The binder covers an exposed strand edge, the helix beside it and the adjoining loops on an ACT domain-containing protein from a Rhodospirillaceae bacterium. It is an 87-residue minibinder. Every structure and every effect on binding described here is computed, not measured.

Target sequence: MSADFHRPQPSSGHNKPTTYDFVVYAEATPDVMPRVLDQFAKRSLVSTRWYSASVDGFAPQLQIDVRVSGVDEHQACHIARCLERLVHVQEVATARG

Starting design: MSEEEKKKEELAKELMELMKALFQEIYEKMKGKEITPKKMKKYLKKLGVELKGDENHMEYDIDEMSIEEIEEFIEKLKKALEKLKKE

The predicted pose of the binder on its target:
């Protein structure tokens, strides 16, 4: 006799907190790094990984990757829009971790 | 949540606040200049903070670090911040 008893469950909140990577493309100005970090810090969110790299192109650009846990898809989209509004930020992408 | 996971979360919060403060102080010193990961790494290394990466990037990932390593990193960040504030 199989003990495989199925019951409905919501898809969210079943395991570890959701992790998102935010990828920010910005002009290489000195104020962009602290402003990007502030978007997470002011929401009491904690970054566990920081990555930044120079990106070649028409103008000097900076790629900034920040990993954050405890953020759902709705919050991630909202934060991404806030990041896009920062001065010198050109593009923001999110990836579920 | 285990005691170790709770401790790492607390340390990660402190680390992020220190990194933000450090970037803000470096920004004040670097106004009007281009800043790149290479230049930031050199400046941080001068202050006693060494991040992973090559000439084109810098990074840290606390999930790959022990609690002792994170605590040592935090202490170096505090010292670097003190050096910048004295300048």
């Amino acid at each position: 006799m199989s003990a495989d008893f199925h019951r409905p469950q919501p898809s969210s909140g079943h395991n570890k907190p959701t992790t998102y990577d935010f990828v920010v493309y910005a002009e290489a100005t000195p104020d962009v790094m602290p402003r990007v970090l502030d978007q997470f810090a002011k929401r009491s969110l904690v970054s566990t990984r920081w990555y930044s790299a120079s990106v070649d192109g028409f103008a000097p650009q900076l790629q900034i990757d920040v990993r954050v846990s405890g953020v759902d898809e709705h919050q991630a989209c909202h934060i991404a829009r806030c990041l896009e509004r920062l001065v010198h930020v050109q593009e923001v992408a999110t990836a579920r971790g | 949540m285990s005691e170790e996971e709770k401790k790492k979360e607390e340390l990660a919060k402190e680390l992020m606040e220190l990194m933000k403060a450090l970037f803000q102080e470096i920004y004040e010193k670097m106004k009007g200049k281009e800043i790149t990961p290479k230049k930031m790494k050199k400046y941080l290394k001068k202050l006693g903070v060494e991040l992973k990466g090559d000439e084109n990037h810098m990074e840290y990932d606390i999930d790959e670090m022990s609690i002792e390593e994170i605590e040592e990193f935090i202490e170096k960040l505090k010292k670097a911040l003190e050096k910048l504030k004295k300048e």

The binder's strand and its flanking loops form backbone hydrogen bonds with target Thr48, Trp50, Ser52 and Ser54. Its first helix lies across a largely hydrophobic patch that includes target Met33, Leu37, Ala41 and Val46. Each mutant is made from, and compared with, the reference, meaning the best design so far.

## Mutant 1

Binder isoleucine 35 to methionine and isoleucine 62 to valine: predicted affinity increases. Both loop positions keep their backbone hydrogen bonds, to target Ala28 and Thr48 respectively, and still rest against target Pro30 and Thr48. These unchanged contacts do not explain the gain. Both edits enter the reference.

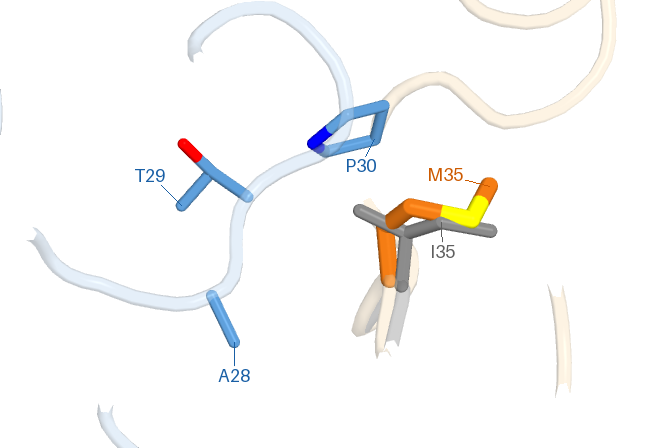
Isoleucine 35 to methionine, with the old side chain gray, the new one orange, and target Ala28, Thr29 and Pro30 blue. Throughout, dashed lines are the polar contacts of just the one model drawn; the text counts only contacts that most of the models share.

## Mutant 2

With lysine 13 to isoleucine in its first helix, the binder is predicted to bind worse. Either side chain meets target Val46. Isoleucine seems a natural partner for valine, but it picks up no new contact here, and the cause of the decline is unclear. Lysine stays.

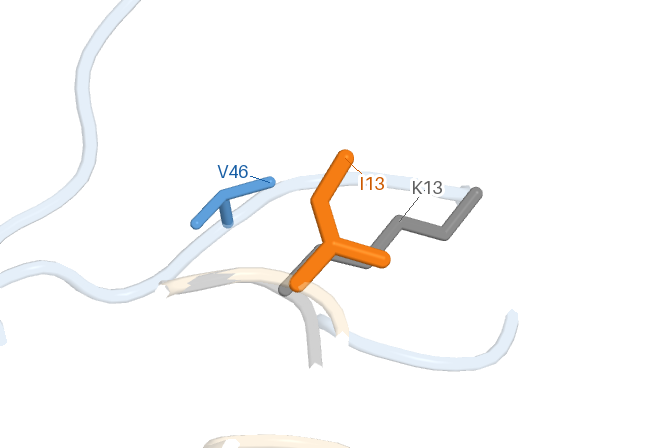
Lysine 13 to isoleucine, beside target Val46.

## Mutant 3

Binder proline 37 to tyrosine and methionine 58 to leucine: predicted binding is weaker. In the second helix, Tyr37 reaches target Met33 and hydrogen bonds to Ser52, but gives up Ser54. On the strand, Leu58 keeps the backbone bond to target Ser52 and loses Met33.

Binder Glu59 and Asp61 also lose their salt bridges to target Arg49 and Arg67, which may outweigh the new hydrogen bonds. Neither edit can be blamed alone, and neither is kept.

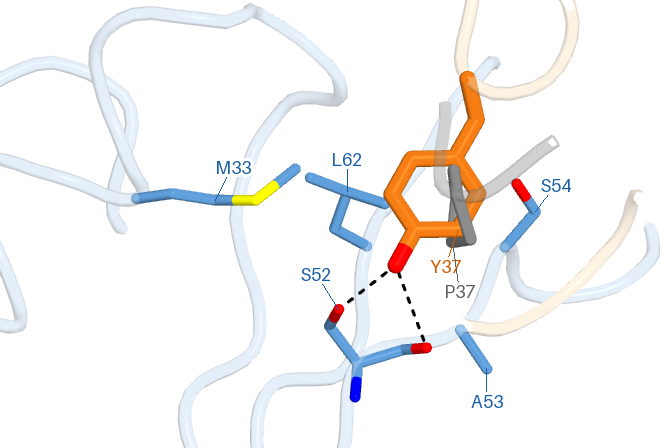
Proline 37 to tyrosine, among target Met33, Ser52, Ala53, Ser54 and Leu62.

## Mutant 4

Lysine 33 to valine, in a binder loop, leaves predicted affinity about the same. The lysine only grazes target Ala28 and Pro30, and the valine only Pro30, so there is probably little to lose. The reference stands.

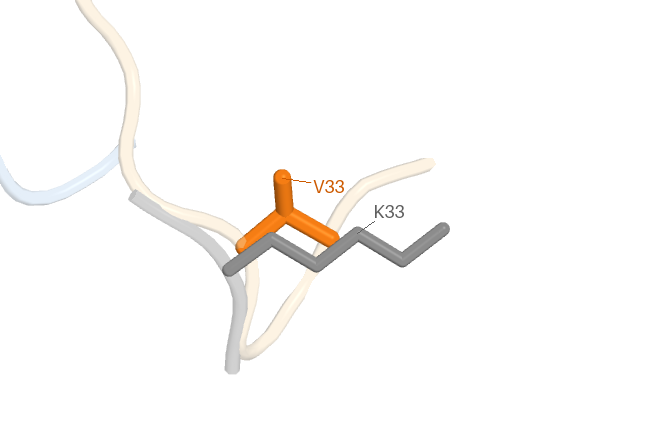
Lysine 33 to valine, with no target residue near enough to draw.

## Mutant 5

Methionine 58 to threonine and glutamate 59 to aspartate, both on the binder's strand: predicted affinity falls sharply. Thr58 keeps the backbone pairing with target Ser52 and adds a hydrogen bond to it, but loses Met33. Asp59 still touches target Tyr51 but forms no salt bridge with Arg49, plausibly because it is one carbon shorter. Lost reach and lost hydrophobic bulk may both contribute. The pair is dropped.

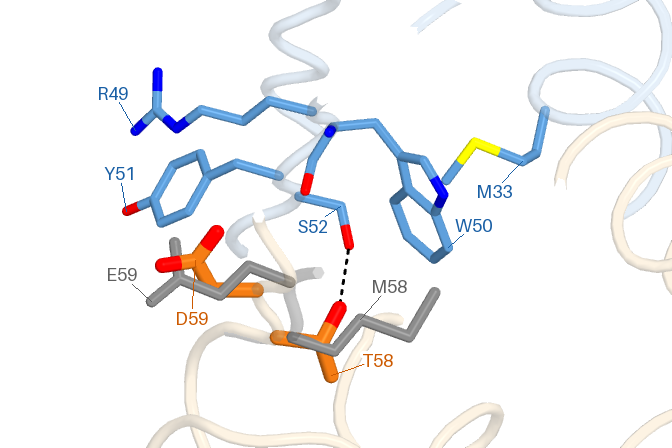
Methionine 58 to threonine and glutamate 59 to aspartate, with target Met33, Arg49, Tyr51 and Ser52.

## Mutant 6

Carrying lysine 20 to glutamine and methionine 58 to glycine, the binder comes out behind in the prediction. In the first helix, neutral Gln20 stays against target Leu37 and Asp38 but trades the Asp38 salt bridge for a hydrogen bond to the Pro34 backbone. Gly58 loses target Met33 and the backbone bond to Ser52, perhaps because flexible glycine holds a strand poorly. Neither edit is retained.

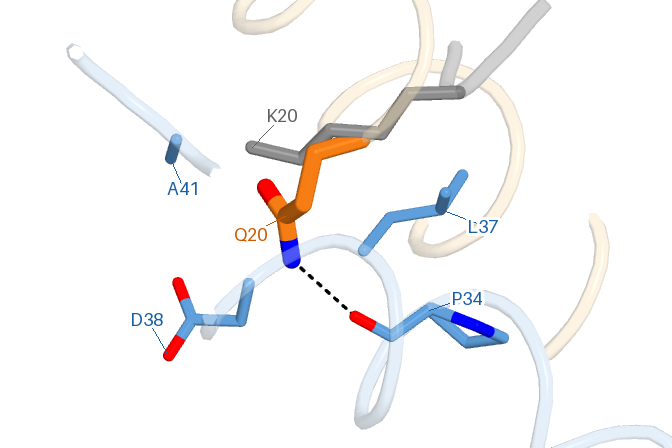
Lysine 20 to glutamine, facing target Pro34, Leu37, Asp38 and Ala41.

## Mutant 7

Histidine 57 to glutamine, on the binder's strand, makes predicted binding stronger. Histidine lies against target Tyr51 and Ala53, whereas glutamine leaves Ala53 and adds a hydrogen bond to its Tyr51 contact. The flexible amide may suit this tyrosine better than a rigid ring does. Binder Met40 also gains target Met33, and binder Met58 gains target Trp50. Gln57 is carried forward.

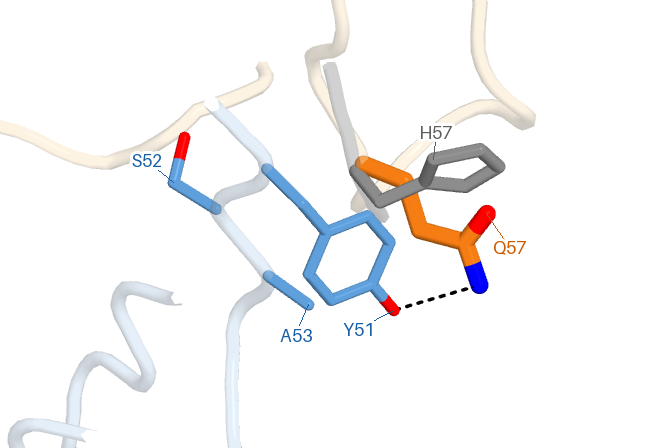
Histidine 57 to glutamine, alongside target Tyr51, Ser52 and Ala53.

## Mutant 8

Lysine 33 to glutamine and glutamate 34 to valine, in a binder loop: predicted affinity rises. Position 33 stays at the fringe, Val34 takes over the contact with target Pro60, and binder Tyr27 gains target Pro34. A nonpolar side chain may suit the Pro60 ring better than a carboxylate, although no mutant isolates that edit. Both join the reference.

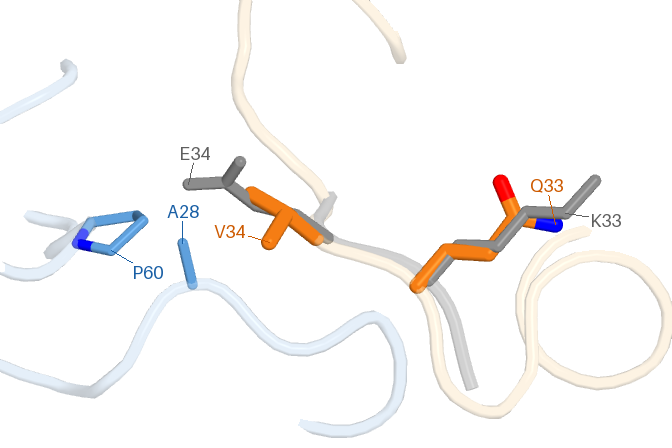
Glutamate 34 to valine and lysine 33 to glutamine, with target Ala28 and Pro60.

## Mutant 9

With lysine 13 to isoleucine and methionine 16 to isoleucine in its first helix, the binder comes out ahead in the prediction. Ile13 reaches target Ser44 as well as Val46. Ile16 holds target Leu37, Ala41 and Ser47 but releases Leu45 and Val46. Elsewhere, binder Glu9 meets target Val46, binder Met19 and Leu51 close around target Trp50, and binder Met58 leaves target Met33.

Ile13 alone is unfavorable in mutant 2, so the gain probably depends on Ile16, the combination or the edits adopted in between. Both isoleucines are kept.

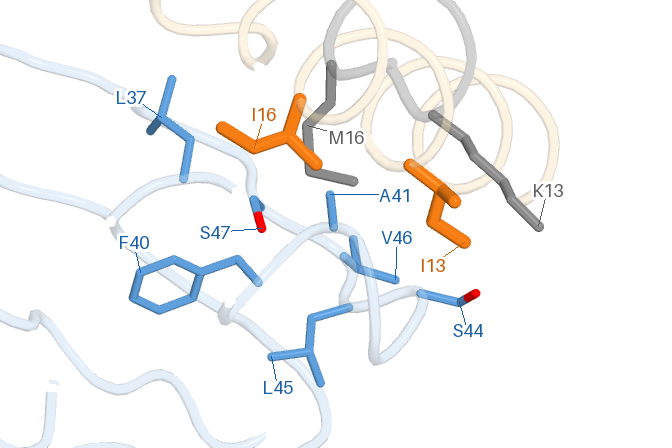
Methionine 16 to isoleucine and lysine 13 to isoleucine, over target Leu37, Ala41, Ser44, Val46 and Ser47.

## Mutant 10

Glutamate 9 to tyrosine, early in the binder's first helix: predicted binding is much weaker. Tyr9 still touches target Val46, but binder Ile13 loses target Ser44, and binder Met19 and Leu51 lose target Trp50. The bulky ring may shift the helix, undoing much of the packing seen in mutant 9 despite some gains elsewhere. Glutamate stays.

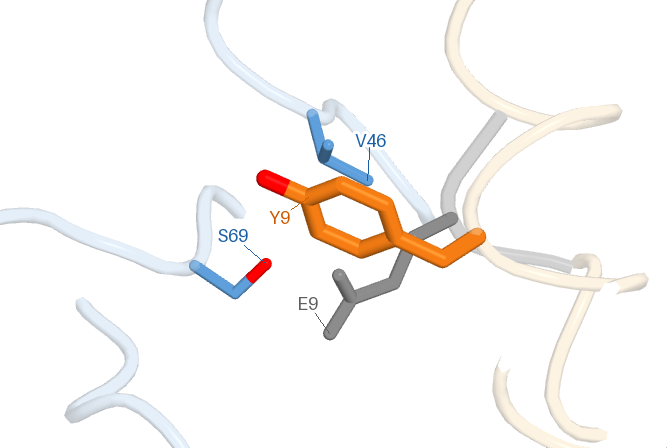
Glutamate 9 to tyrosine, near target Val46 and Ser69.

## Mutant 11

Binder glutamine 24 to glutamate and aspartate 63 to asparagine leave predicted binding essentially unchanged. Helix position 24 goes from a glancing to a fuller contact with target Pro34, while loop position 63 still just brushes target Thr48. Charge seems to matter little at these rim sites. Neither edit is adopted.

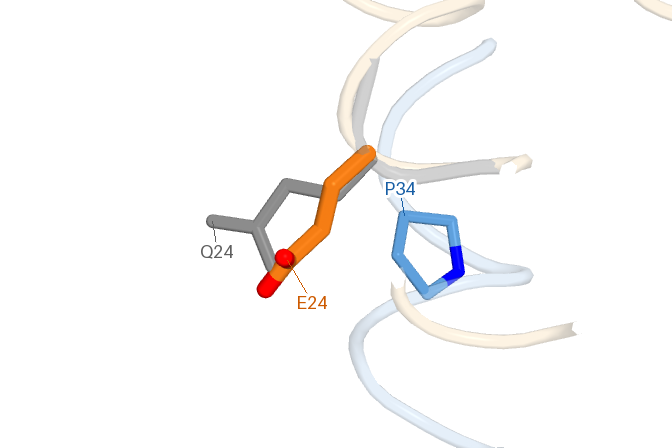
Glutamine 24 to glutamate, next to target Pro34.

## Mutant 12

After tyrosine 27 to alanine, late in the binder's first helix, predicted affinity holds level. Alanine keeps target Pro30 and loses Asp31. Binder Met19, Leu51 and Met58 all leave target Trp50, while binder Ile16, Met19 and Met58 pick up target Phe40, Leu37 and Met33 respectively. This repacking may offset the losses. The reference keeps tyrosine.

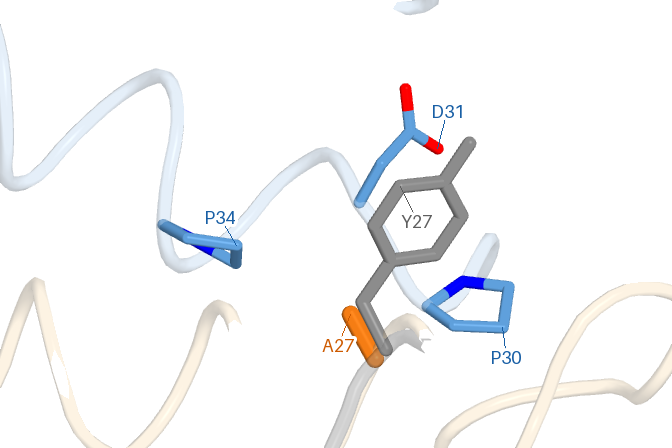
Tyrosine 27 to alanine, with target Pro30, Asp31 and Pro34.

## Mutant 13

Binder leucine 18 to alanine and aspartate 63 to asparagine: the mutant is predicted to bind about as well as the reference. Helix position 18 has no lasting target contact with either side chain, and position 63 again only skims target Thr48, which probably explains the tolerance. Both edits are set aside.

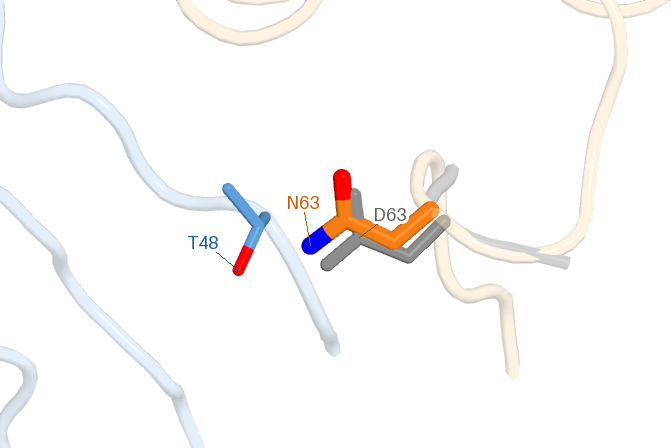
Aspartate 63 to asparagine, near target Thr48.

## Mutant 14

Glutamate 3 to alanine with tyrosine 27 to alanine, both in the binder's first helix, comes out even in the prediction. Position 3 does not engage the target before or after. The contact changes repeat those of mutant 12, suggesting that they follow from Ala27. The reference is unchanged.

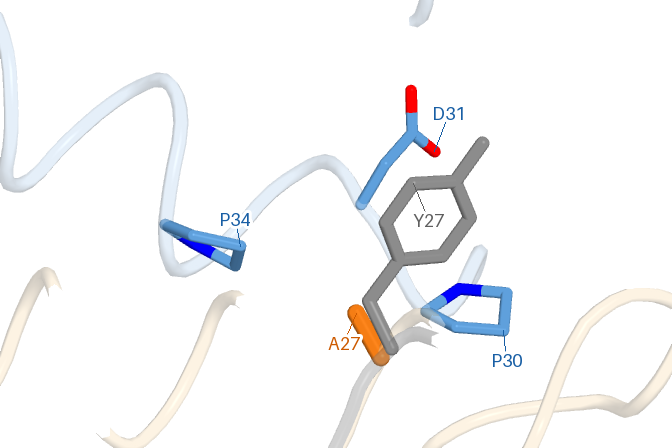
Tyrosine 27 to alanine, opposite target Pro30, Asp31 and Pro34.

## Mutant 15

Glutamate 17 to alanine, midway along the binder's first helix: predicted affinity hardly moves. The shorter side chain nearly lets go of target Ala41, and binder Gln24 settles against target Pro34. The glutamate has no salt bridge to lose, which may be why it is dispensable. The edit is not kept.

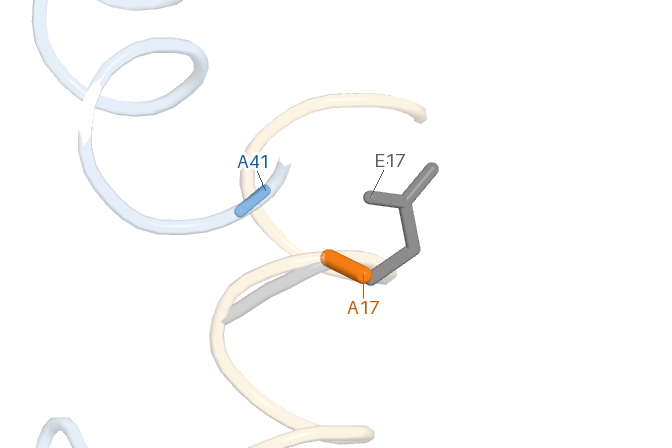
Glutamate 17 to alanine, beside target Ala41.

## Mutant 16

Binder tyrosine 27 to alanine and aspartate 54 to glutamate make no clear difference to predicted binding. Ala27 again keeps target Pro30 and loses Asp31, with the same rearrangement around Trp50. Neither acid at binder loop position 54 makes a consistent target contact. The reference stands.

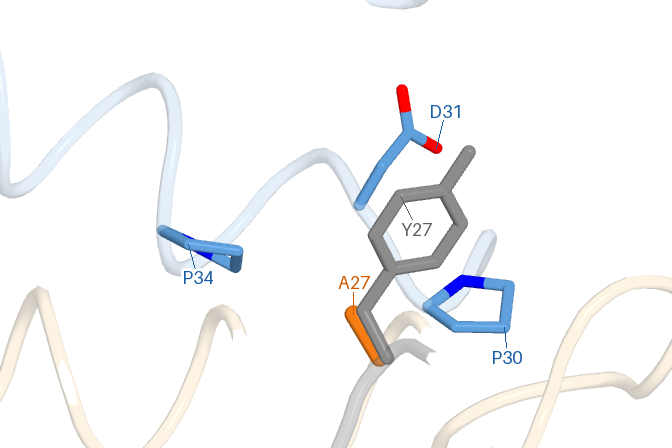
Tyrosine 27 to alanine, near target Pro30, Asp31 and Pro34.

## Mutant 17

Binder methionine 19 to arginine and leucine 51 to phenylalanine: predicted affinity decreases steeply. Both original side chains lean on target Trp50, and neither replacement does. From the first helix, Arg19 instead touches target Leu37 and hydrogen bonds to Thr48, while Phe51, in a loop, disengages from the target.

Mutant 12 tolerates losing these Trp50 contacts, so the likelier cost is a charge in a hydrophobic cluster, a poorly fitting ring, or both. The edits are discarded.

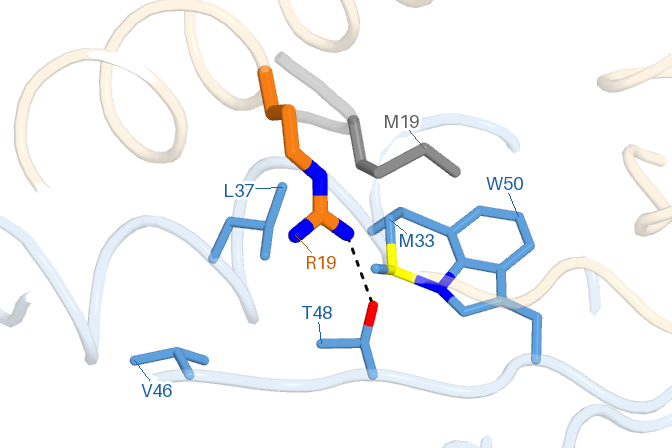
Methionine 19 to arginine, among target Met33, Leu37, Val46, Thr48 and Trp50.

## Mutant 18

With binder glutamate 9 to alanine and leucine 51 to methionine, predicted affinity stays about where it is. Ala9 still meets target Val46, and Met51 still meets target Trp50. Position 9 apparently needs no charge, and a flexible aliphatic chain seems able to stand in for leucine. Neither edit goes forward.

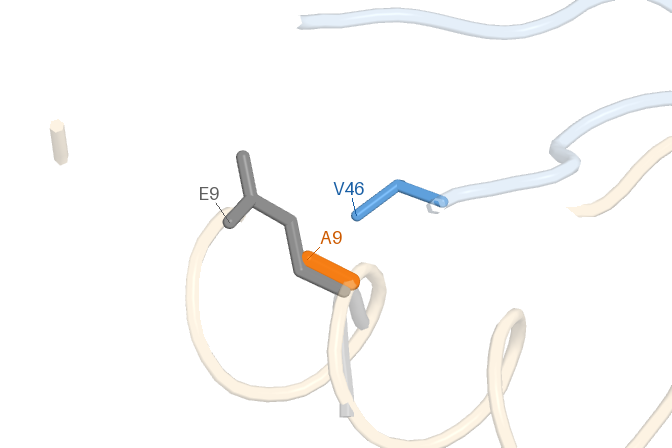
Glutamate 9 to alanine, against target Val46.

## Mutant 19

Binder lysine 20 to serine and valine 34 to threonine: predicted binding is comparable to the reference. Ser20 keeps target Leu37 and replaces the Asp38 salt bridge with a hydrogen bond to that residue's backbone. Thr34, similar in shape to valine, stays on target Pro60. New contacts from binder Met35 and Met40 to target Thr29 and Met33 may help compensate. The edits are not adopted.

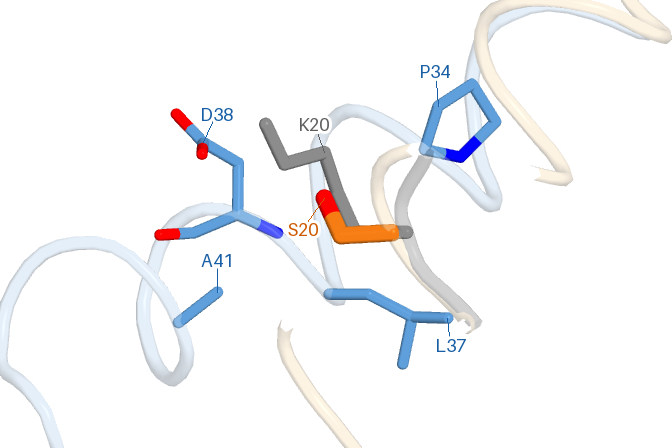
Lysine 20 to serine, facing target Pro34, Leu37, Asp38 and Ala41.

## The final design

Mutant 9 is the best design overall and is predicted to bind far better than the start, with a confidently modelled interface. Its accumulated edits give it Ile13, Ile16, Gln33, Val34, Met35, Gln57 and Val62.

Final sequence: MSEEEKKKEELAIELIELMKALFQEIYEKMKGQVMTPKKMKKYLKKLGVELKGDENQMEYDVDEMSIEEIEEFIEKLKKALEKLKKE

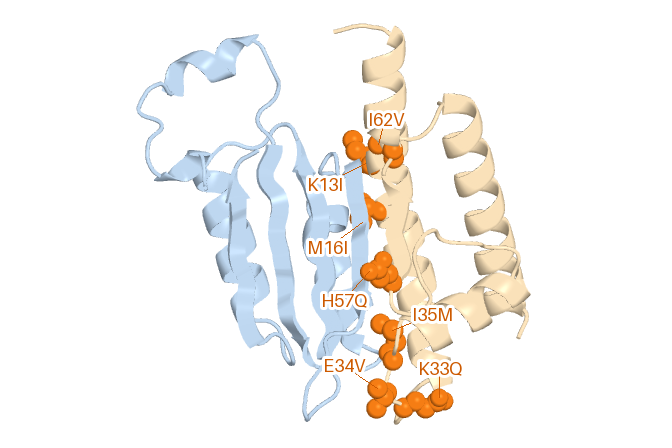
The final complex, with the target pale blue, the binder pale orange, and side chains that differ from the start as orange spheres.

## What the target wants

The predictions favor a binder that pairs with the target's strand edge, through backbone bonds from binder positions 56, 58, 60 and 62 to target Ser54, Ser52, Trp50 and Thr48. Along this stretch they favor glutamine at 57 for target Tyr51 and methionine at 58, with binder Glu59 and Asp61 meeting target Arg49 and Arg67. Every replacement of binder Met58 comes out behind, though always alongside another edit.

Beside the strand, the favored surface is hydrophobic. Binder Ile13 and Ile16, as a pair, cover the target's helix and following loop, while binder Met19, Phe23, Leu51, Met58 and Tyr60 surround target Trp50. A small uncharged residue at binder position 34 appears to suit target Pro60. Binder positions 3, 17, 18, 24, 27, 54 and 63 tolerate the substitutions tried, and the salt bridge from binder Lys20 appears replaceable.

The predictions argue against a bulky ring at binder position 9. On the less certain evidence of paired edits, they also disfavor arginine at 19, aromatic rings at 37 and 51, and a shortened acid at 59. An added hydrogen bond does not ensure stronger predicted binding when packing or salt bridges are lost with it.